Interviewer: The target is a MaoC-like domain-containing protein from Alphaproteobacteria: MVARGLVYEEFEPGAVYHTARMTVTESSIIDFALLWDPQPFHIDRFAAQESIFGELIGSGLQTLMLSYRLYFDHGLVKDTALAGLGIDDLRFVRPLRPNDTICVRITVLDKRPSKTAGRGIVSLLLETNNHKGETILSLVLKPLVVDEAVGPTNSERR
The starting minibinder: MSEEQREFIEHFLDHFFVPEEFESDSDDEDGDRFTVDEGDFTNSPEQFKAMLSAFLEYLRSQLQ

In silico complex, binder last:
């Protein structure tokens, strides 16, 4: 149902894209942290009030996952990425707070051919911003992208 | 799990576990597939990476 993302040749360094938004509730912060990062200031609002954060904050792992969710759902490399080649420079700039509405700004930093013909590496800066315009997380993704769209090839990863 | 959930998990995991067929395409001179500057506000970089590793192993187990 969804149009394909960009192929390697269509990426232009300096181009900027914006994802949809999502609202992160207090309950989602607590539920995630209970499973994966159950520190007091992620699961106990009174402990969080006494902490340097002043209120509950989301786990950094949750912020990373939601940032990738927003990126993935945007579809910039839908059906055109063969693999991910890593994440560089992950930075947690500000805490995720209850009822933040977040989105991701995607900036094309550069692109370069792979050693294998027919595909290249694209460096994408992702900046997750809250509704106040403040950056809460940034990172660089490196998708491996085909030079031109080809029909389905039964590639196991996209 | 739904097909969409599986696809999301697979794409997320690719950034940490490069499929064998694409290993030669990596230009990662540092040898690290994943770098974090300072950890999050509440974990050191080492603690964050350990927590992330446990989460990634869980996700991999769900793809079986």
Everything discussed here, structures and outcomes alike, is a computational prediction; no binding has been measured.

Interviewer: The first variant carries D14T and H15L in helix 1, D40P in a loop and F55L in helix 3. What happens?

Designer: Together these mutations are predicted to boost binding, so this becomes the parent sequence. D14 makes little contact, whereas T14 rests against the target's A83 and its side chain hydrogen-bonds to the backbone of G84. L15 keeps H15's contacts with Y68, G84 and I87, loses L141 and gains a backbone-to-backbone hydrogen bond with G86. P40 still covers G60 and F92 without D40's negative charge near the target's D37. L55 keeps W36 and M65 but gives up F32 and L61. Uncharged side chains probably suit the nonpolar surface near A83 and I87, though the four mutations can't be separated.

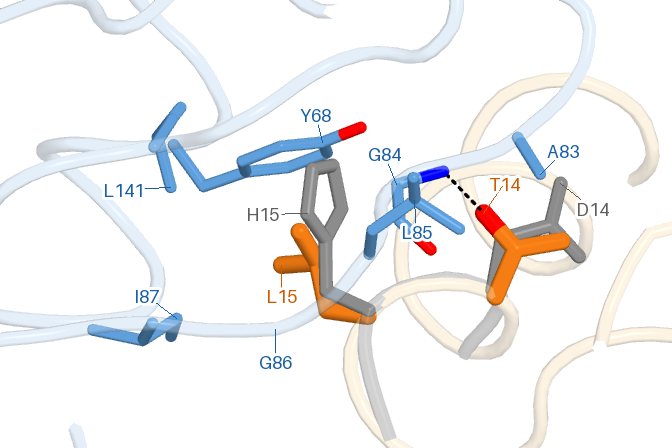
D14T and H15L beside the target's Y68, A83, G84, I87 and L141, with old side chains gray, new ones orange and target residues blue. Only one of the repeated predictions is pictured each time, with dashes for its possible hydrogen bonds; some don't hold up in repeat predictions, and the text doesn't count them.

Interviewer: Next, on that parent sequence: P19V, F34I and D37S in loops, and F48Y in helix 3.

Designer: This variant is predicted to diminish binding severely, and the parent sequence stays. F34 and F48 both cover the target's L90; I34 keeps only I87, and Y48 holds L61 and F92 but not L90. D37 loses its salt bridge with the target's R91, while S37 hydrogen-bonds to D89. Position 19 has little contact either way. The weaker cover over nonpolar L90 is a likely contributor.

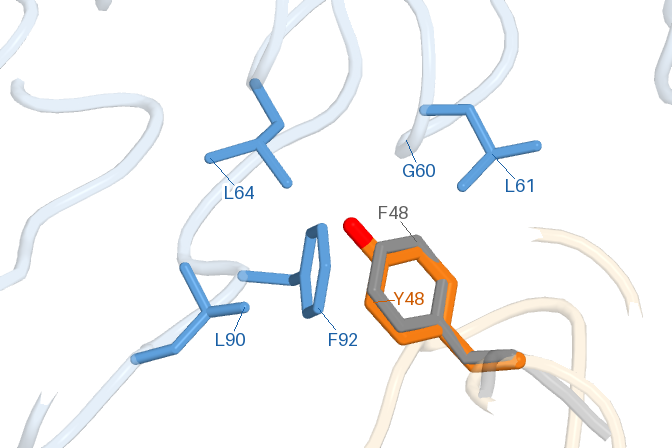
F48Y near the target's G60, L61, L90 and F92.

Interviewer: What about E7V, F8W and L15K along helix 1, with D27Q in a loop?

Designer: A large loss of binding is predicted, and the parent sequence is kept. The binder shifts on the target, so the contacts change widely. W8 keeps Y68, R69 and F72 but leaves M65, and V7 loses E7's contact with F72. K15 retains only Y68, while Q27 drops D27's salt bridge with the target's R112. Placing K15's charge where L15 met a nonpolar surface probably hurts, but the shared shift hides each mutation's share.

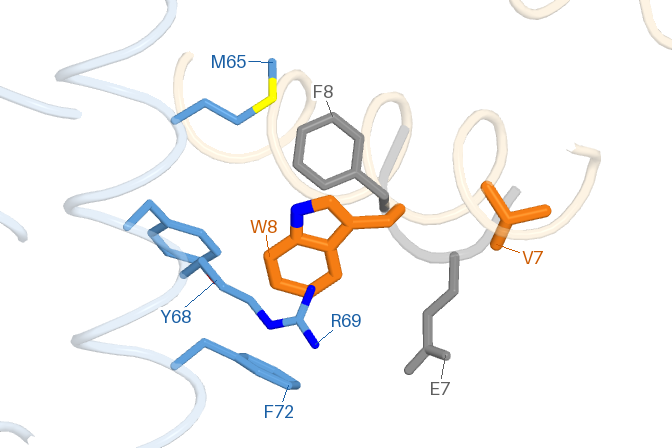
F8W and E7V near the target's M65, Y68, R69 and F72, with the old binder laid onto the new pose.

Interviewer: Now E4R in helix 1, S24G in helix 2 and G39A in a loop.

Designer: Binding is predicted to hold about level, so the parent sequence remains. E4 pairs with the target's R69 and sits near the like-charged D73. R4 reverses this, pairing with D73 beside R69, and also touches F72. With opposite charges side by side on the target, either sign can probably find a partner. Positions 24 and 39 have only slight contact before and after.

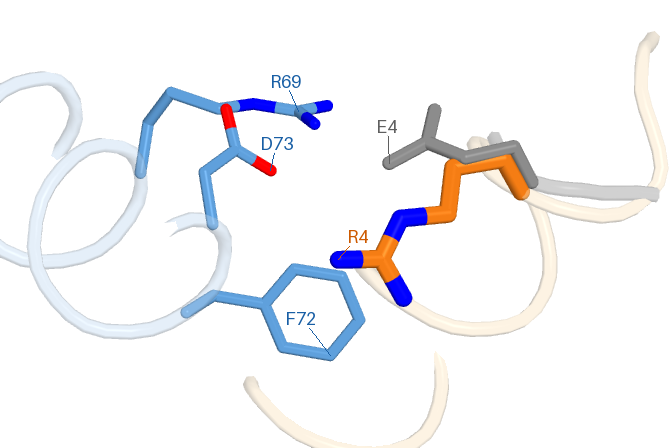
E4R between the target's R69 and D73, with F72 nearby.

Interviewer: The next variant changes one loop stretch: F34L, F41P and T42G.

Designer: It is predicted to boost binding and becomes the new parent sequence. L34 keeps F34's contacts with the target's I87 and L90. F41 lies across F53, F92, V93, R94 and P95; P41 instead meets the target's F41, F53 and I57, and its backbone hydrogen-bonds to Q39. G42 gives up T42's contact with F53. Compact, nonpolar P41 probably fits this greasy patch well, but the gain belongs to all three mutations.

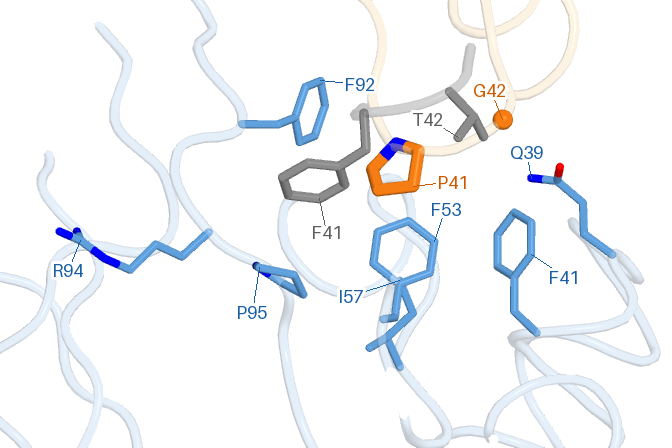
F41P and T42G near the target's Q39, F41, F53, I57 and F92.

Interviewer: On the new parent sequence, consider F12Y in helix 1, E38F and G42A in loops, and M51Y in helix 3.

Designer: Binding is predicted to diminish greatly, and the parent sequence is unchanged. Yet Y12 still covers the target's M65 and Y68, Y51 still meets D37, and F38 gains F92. A42 has only light contact, as G42 does. Elsewhere, P40 leaves G60 and D25 loses a hydrogen bond to T116. Y12's added polar group may sit poorly among nonpolar neighbors, but the contacts don't account for so large a drop.

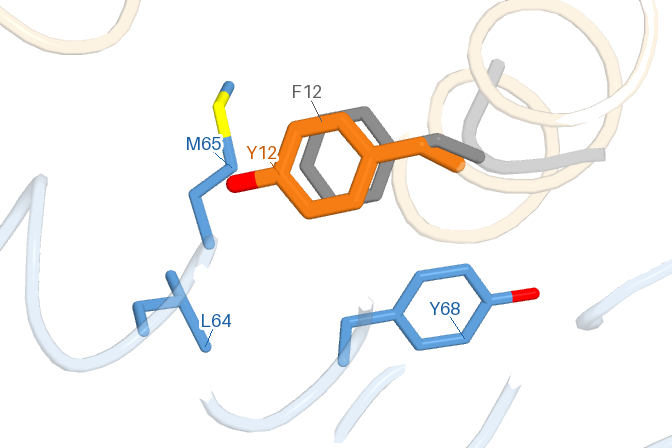
F12Y near the target's L64, M65 and Y68.

Interviewer: Then L15F in helix 1, G39P and P40D in a loop, and M51K in helix 3.

Designer: No real change is predicted, so the parent sequence stands. F15 reaches further than L15, adding the target's L141, K142 and P143, but the backbone bond with G86 disappears. D40 hydrogen-bonds to the backbone of G60 while facing the like-charged D37 of the target. K51 forms a salt bridge with that same D37, and P39 contributes little. Gains and losses probably offset each other.

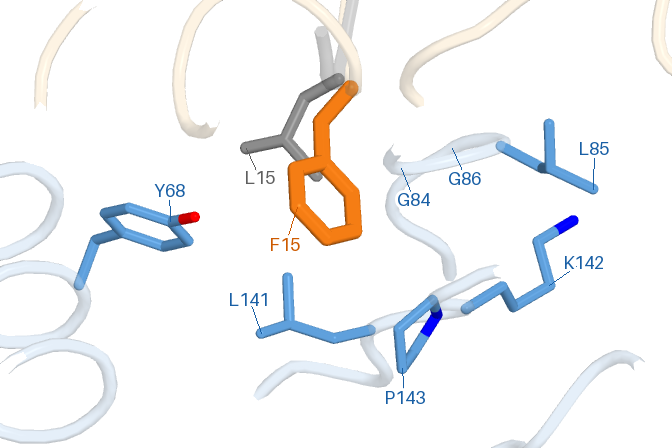
L15F reaching toward the target's L141, K142 and P143, with Y68 and G84 nearby.

Interviewer: How do L34F and P41D in the loops fare with L55F in helix 3?

Designer: The combination is predicted to diminish binding, leaving the parent sequence in place. F34 keeps I87 and L90, and F55 adds F32 to L55's contacts with W36, L61 and M65. D41 stays against the target's F41, F53 and I57 but loses P41's backbone hydrogen bond to Q39. A charge set among those nonpolar side chains is a plausible cause, though not an isolated one.

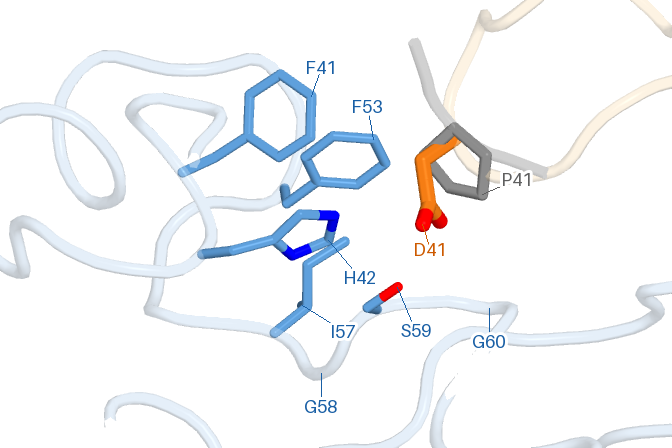
P41D near the target's F41, F53 and I57.

Interviewer: And H11Q in helix 1, with P19N and V36L in loops?

Designer: Predicted binding is essentially unchanged, and the parent sequence is retained. Q11 preserves H11's contact with the target's F72 and the backbone hydrogen bond to Y68. L36 covers L90 just as V36 does, and position 19 matters little to the contacts. The main contacts survive all three mutations, which probably explains the steady result.

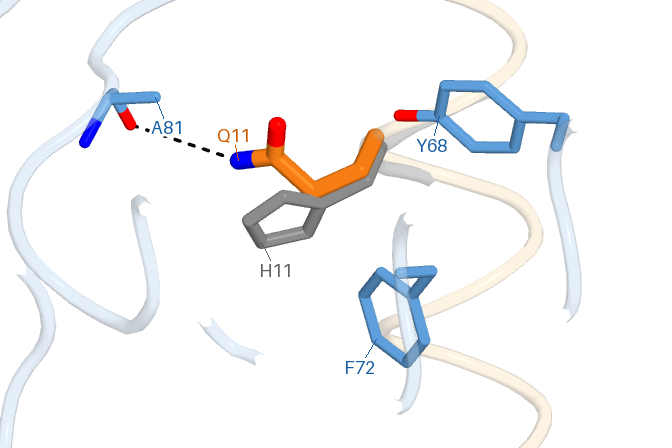
H11Q near the target's Y68 and F72.

Interviewer: The next variant combines T14S and L15H in helix 1 with R33E in a loop.

Designer: Here the mutations are predicted to diminish binding, so the parent sequence holds. S14 keeps both of T14's contacts, with A83 and the backbone of G84. H15 regains L141 and hydrogen-bonds to Y68, but the backbone bond with G86 is lost. E33 loses R33's contact with G86 and its backbone bond with I87. Negative E33 may be repelled by the target's nearby D88 and D89; L15H could also contribute.

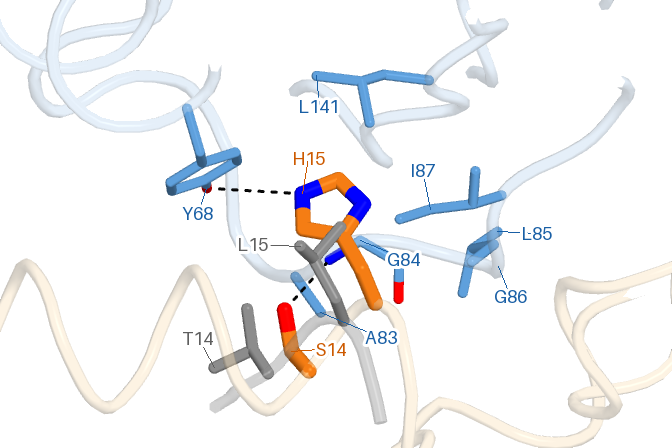
L15H and T14S near the target's Y68, A83, G84, I87 and L141.

Interviewer: What do R33K, V36I and N43M in the loops do alongside M51K in helix 3?

Designer: They are predicted to leave binding about where it is, and the parent sequence continues. K33 keeps the backbone bond with I87 but not R33's contact with G86. I36 holds L90 and adds F92. M43 makes only slight contact, like N43, and K51 trades the target's D37 for L61. Retaining the positive charge at position 33 probably helps this variant hold level.

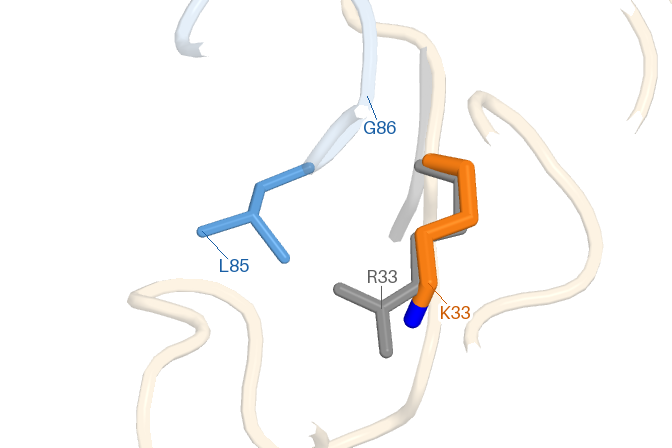
R33K near the target's L85 and G86.

Interviewer: Now L15E in helix 1, S26E and P40D in loops, and M51Q in helix 3.

Designer: This set is predicted to diminish binding, and the parent sequence is not replaced. E15 loses I87, although its side chain hydrogen-bonds to Y68 and the backbone of G86. D40 keeps F92, faces the target's like-charged D37 and bonds to the backbone of G60. Q51 hydrogen-bonds to that D37, while E26 has little contact. Charge at position 15 again seems a poor match for nonpolar I87, but the mutations aren't separated.

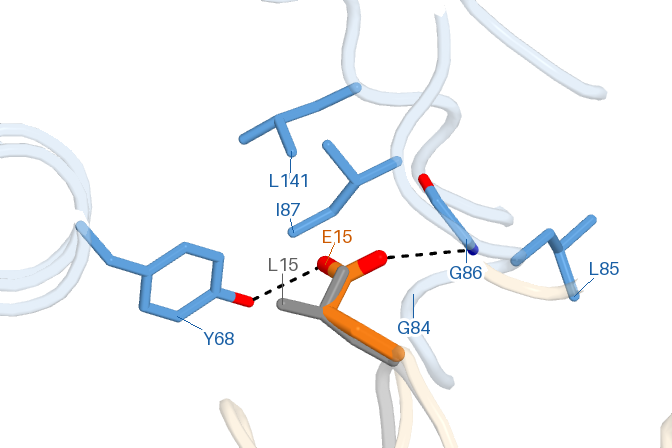
L15E near the target's Y68, G84, G86 and I87.

Interviewer: Next come V18P and V36F in loops, plus L55F in helix 3.

Designer: Predicted binding stays about the same, as does the parent sequence. P18 still meets L85, F36 still covers L90, and F55 keeps W36, L61 and M65. F16 does lose I87, and P41 its backbone hydrogen bond to Q39. Each mutation replaces one nonpolar side chain with another, which likely explains why the change is tolerated.

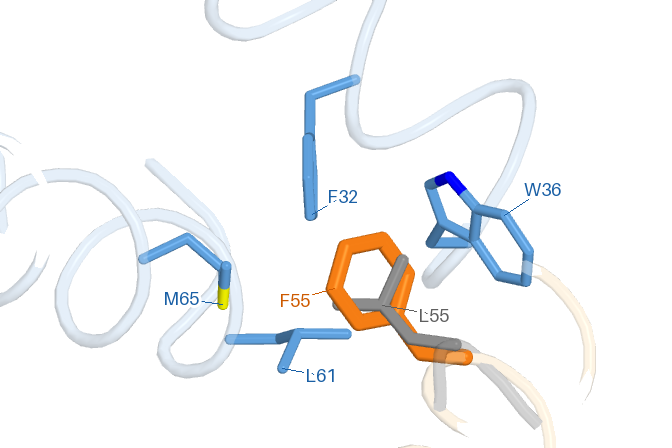
L55F near the target's W36, L61 and M65.

Interviewer: How about E4S, F8N and F12I in helix 1, with D28E in a loop?

Designer: Binding is predicted to diminish, and the parent sequence is kept. N8 holds R69 and F72 but loses F8's contacts with M65 and Y68. S4 swaps a salt bridge with R69 for a hydrogen bond. I12 still covers M65 and Y68, and E28 keeps the salt bridge with K142. Small, polar N8 is probably a weak substitute for F8, though E4S may add to the loss.

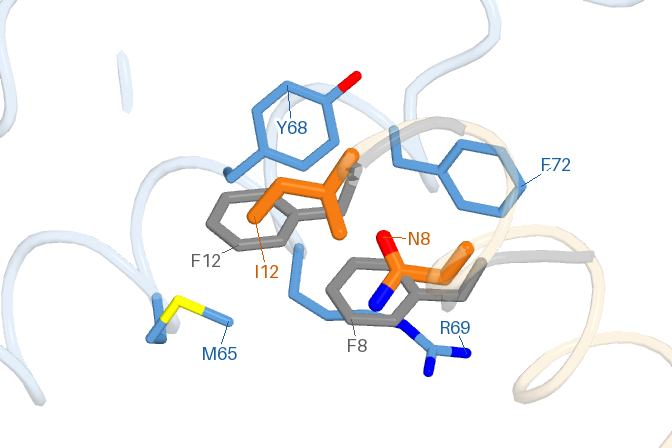
F8N and F12I near the target's M65, Y68, R69 and F72.

Interviewer: Then P40D and G42T in the loop, with M51K in helix 3.

Designer: The prediction is for no meaningful change, so the parent sequence carries on. D40 keeps F92 but loses G60. T42 hydrogen-bonds to Q39 and covers the target's F41 and F53, just as P41 gives up those contacts. K51 pairs with the target's D37. One loop residue seems to take over from its neighbor. D40 and T42 are also the starting residues, so D40P and T42G may matter little to the earlier gains.

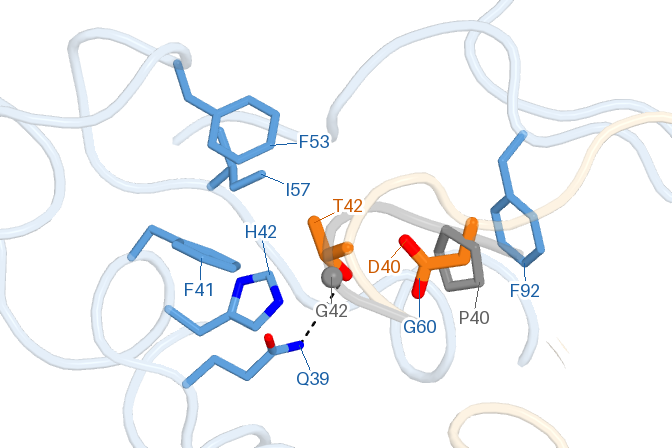
G42T and P40D near the target's Q39, F41, F53, G60 and F92.

Interviewer: What follows from L15F in helix 1 with L34V and T35I in a loop?

Designer: Together they are predicted to diminish binding, and the parent sequence remains. F15 again reaches L141, K142 and P143 while losing the backbone bond with G86. V34 only grazes I87 and L90, which L34 covers firmly. I35 keeps its backbone bonds but loses T35's side-chain hydrogen bond to the backbone of D89. V34 is probably too short to fill L34's place, though T35I may contribute too.

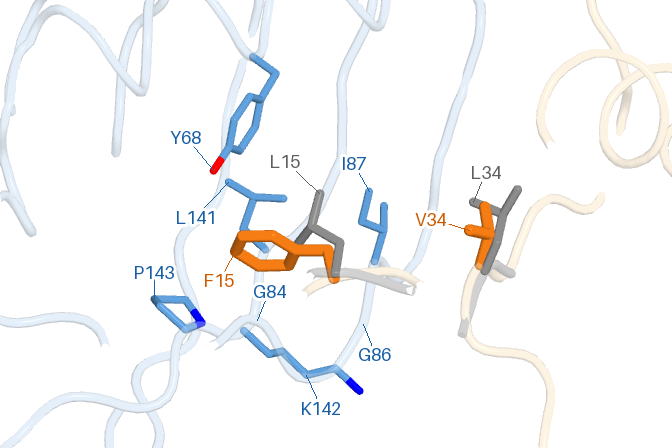
L15F and L34V near the target's Y68, I87, L141, K142 and P143.

Interviewer: Consider E7L in helix 1, N43Q in a loop and A54D in helix 3.

Designer: Binding is predicted to stay level, with no change of parent sequence. L7 has a looser hold on F72 than E7 but removes a negative charge near the target's D79. Q43 gains a hydrogen bond to the target's D37, and D54 has only slight contact with W36. These small effects probably balance.

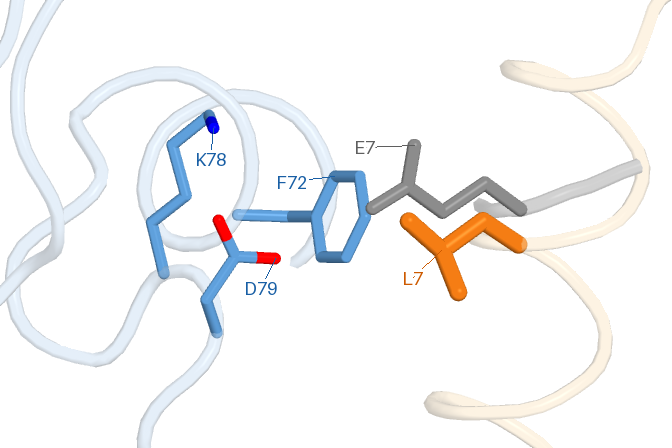
E7L near the target's F72, K78 and D79.

Interviewer: And S26E and G39R in loops, with L55F in helix 3?

Designer: This variant is predicted to diminish binding, so the parent sequence stays. F55 keeps W36, L61 and M65, while E26 and R39 make only slight contact. Elsewhere, V36 leaves L90, P40 leaves G60 and L52 leaves L61. That lost nonpolar contact may matter, but the contacts don't show which mutation causes it.

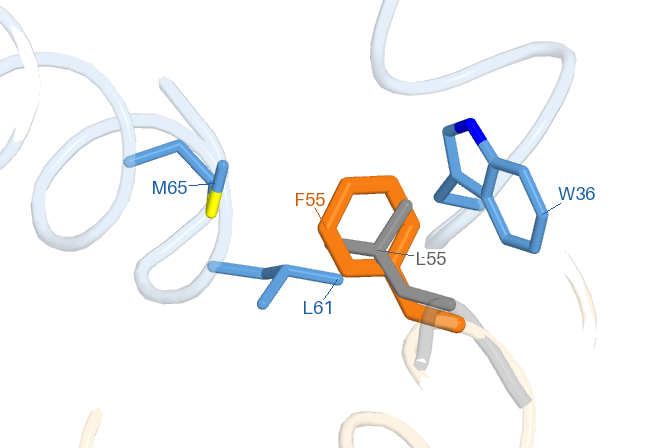
L55F near the target's W36, L61 and M65.

Interviewer: Which sequence is the overall best?

Designer: It is the parent sequence set by F34L, F41P and T42G, which also carries D14T, H15L, D40P and F55L. It is predicted to bind far better than the start.
Best design: MSEEQREFIEHFLTLFFVPEEFESDSDDEDGDRLTVDEGPPGNSPEQFKAMLSALLEYLRSQLQ

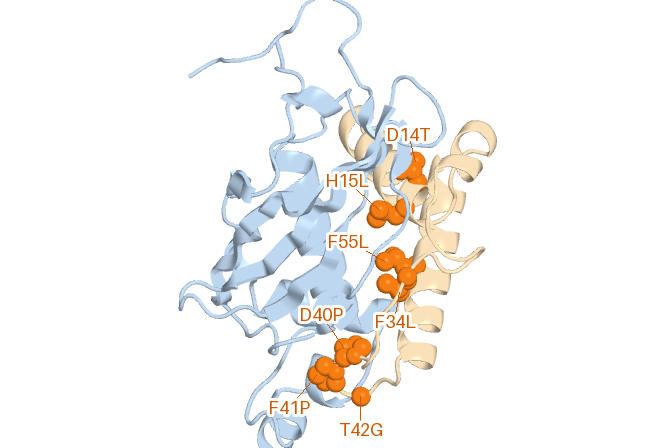
The whole final complex, with the target pale blue, the binder pale orange and side chains that differ from the start shown as orange spheres.

Interviewer: So what does this target want from a binder?

Designer: The predictions favor a nonpolar face on helix 1. F8 and F12 cover the target's M65 and Y68, and every variant that changes them loses ground, always in company with other mutations. Position 15 favors L; F is tolerated once, while variants with K, E or H there all do worse.

In the loops, L34 should cover I87 and L90, and P41 suits the patch around F53 and I57. Position 36 accepts V, L, I or F against L90. Position 33 tolerates R or K, but E appears in a losing variant. In helix 3, F48 belongs against L61, L90 and F92, while position 55 can be L and perhaps F.

Charge works best opposite its partner: D25 with R119, D27 with R112, and D28 with K142. Position 4 accepts E or R, and K51 is tolerated near the target's D37. What to avoid is charge in the nonpolar patches and short side chains where L90 needs cover. These lessons remain tentative, because the mutations always come in groups.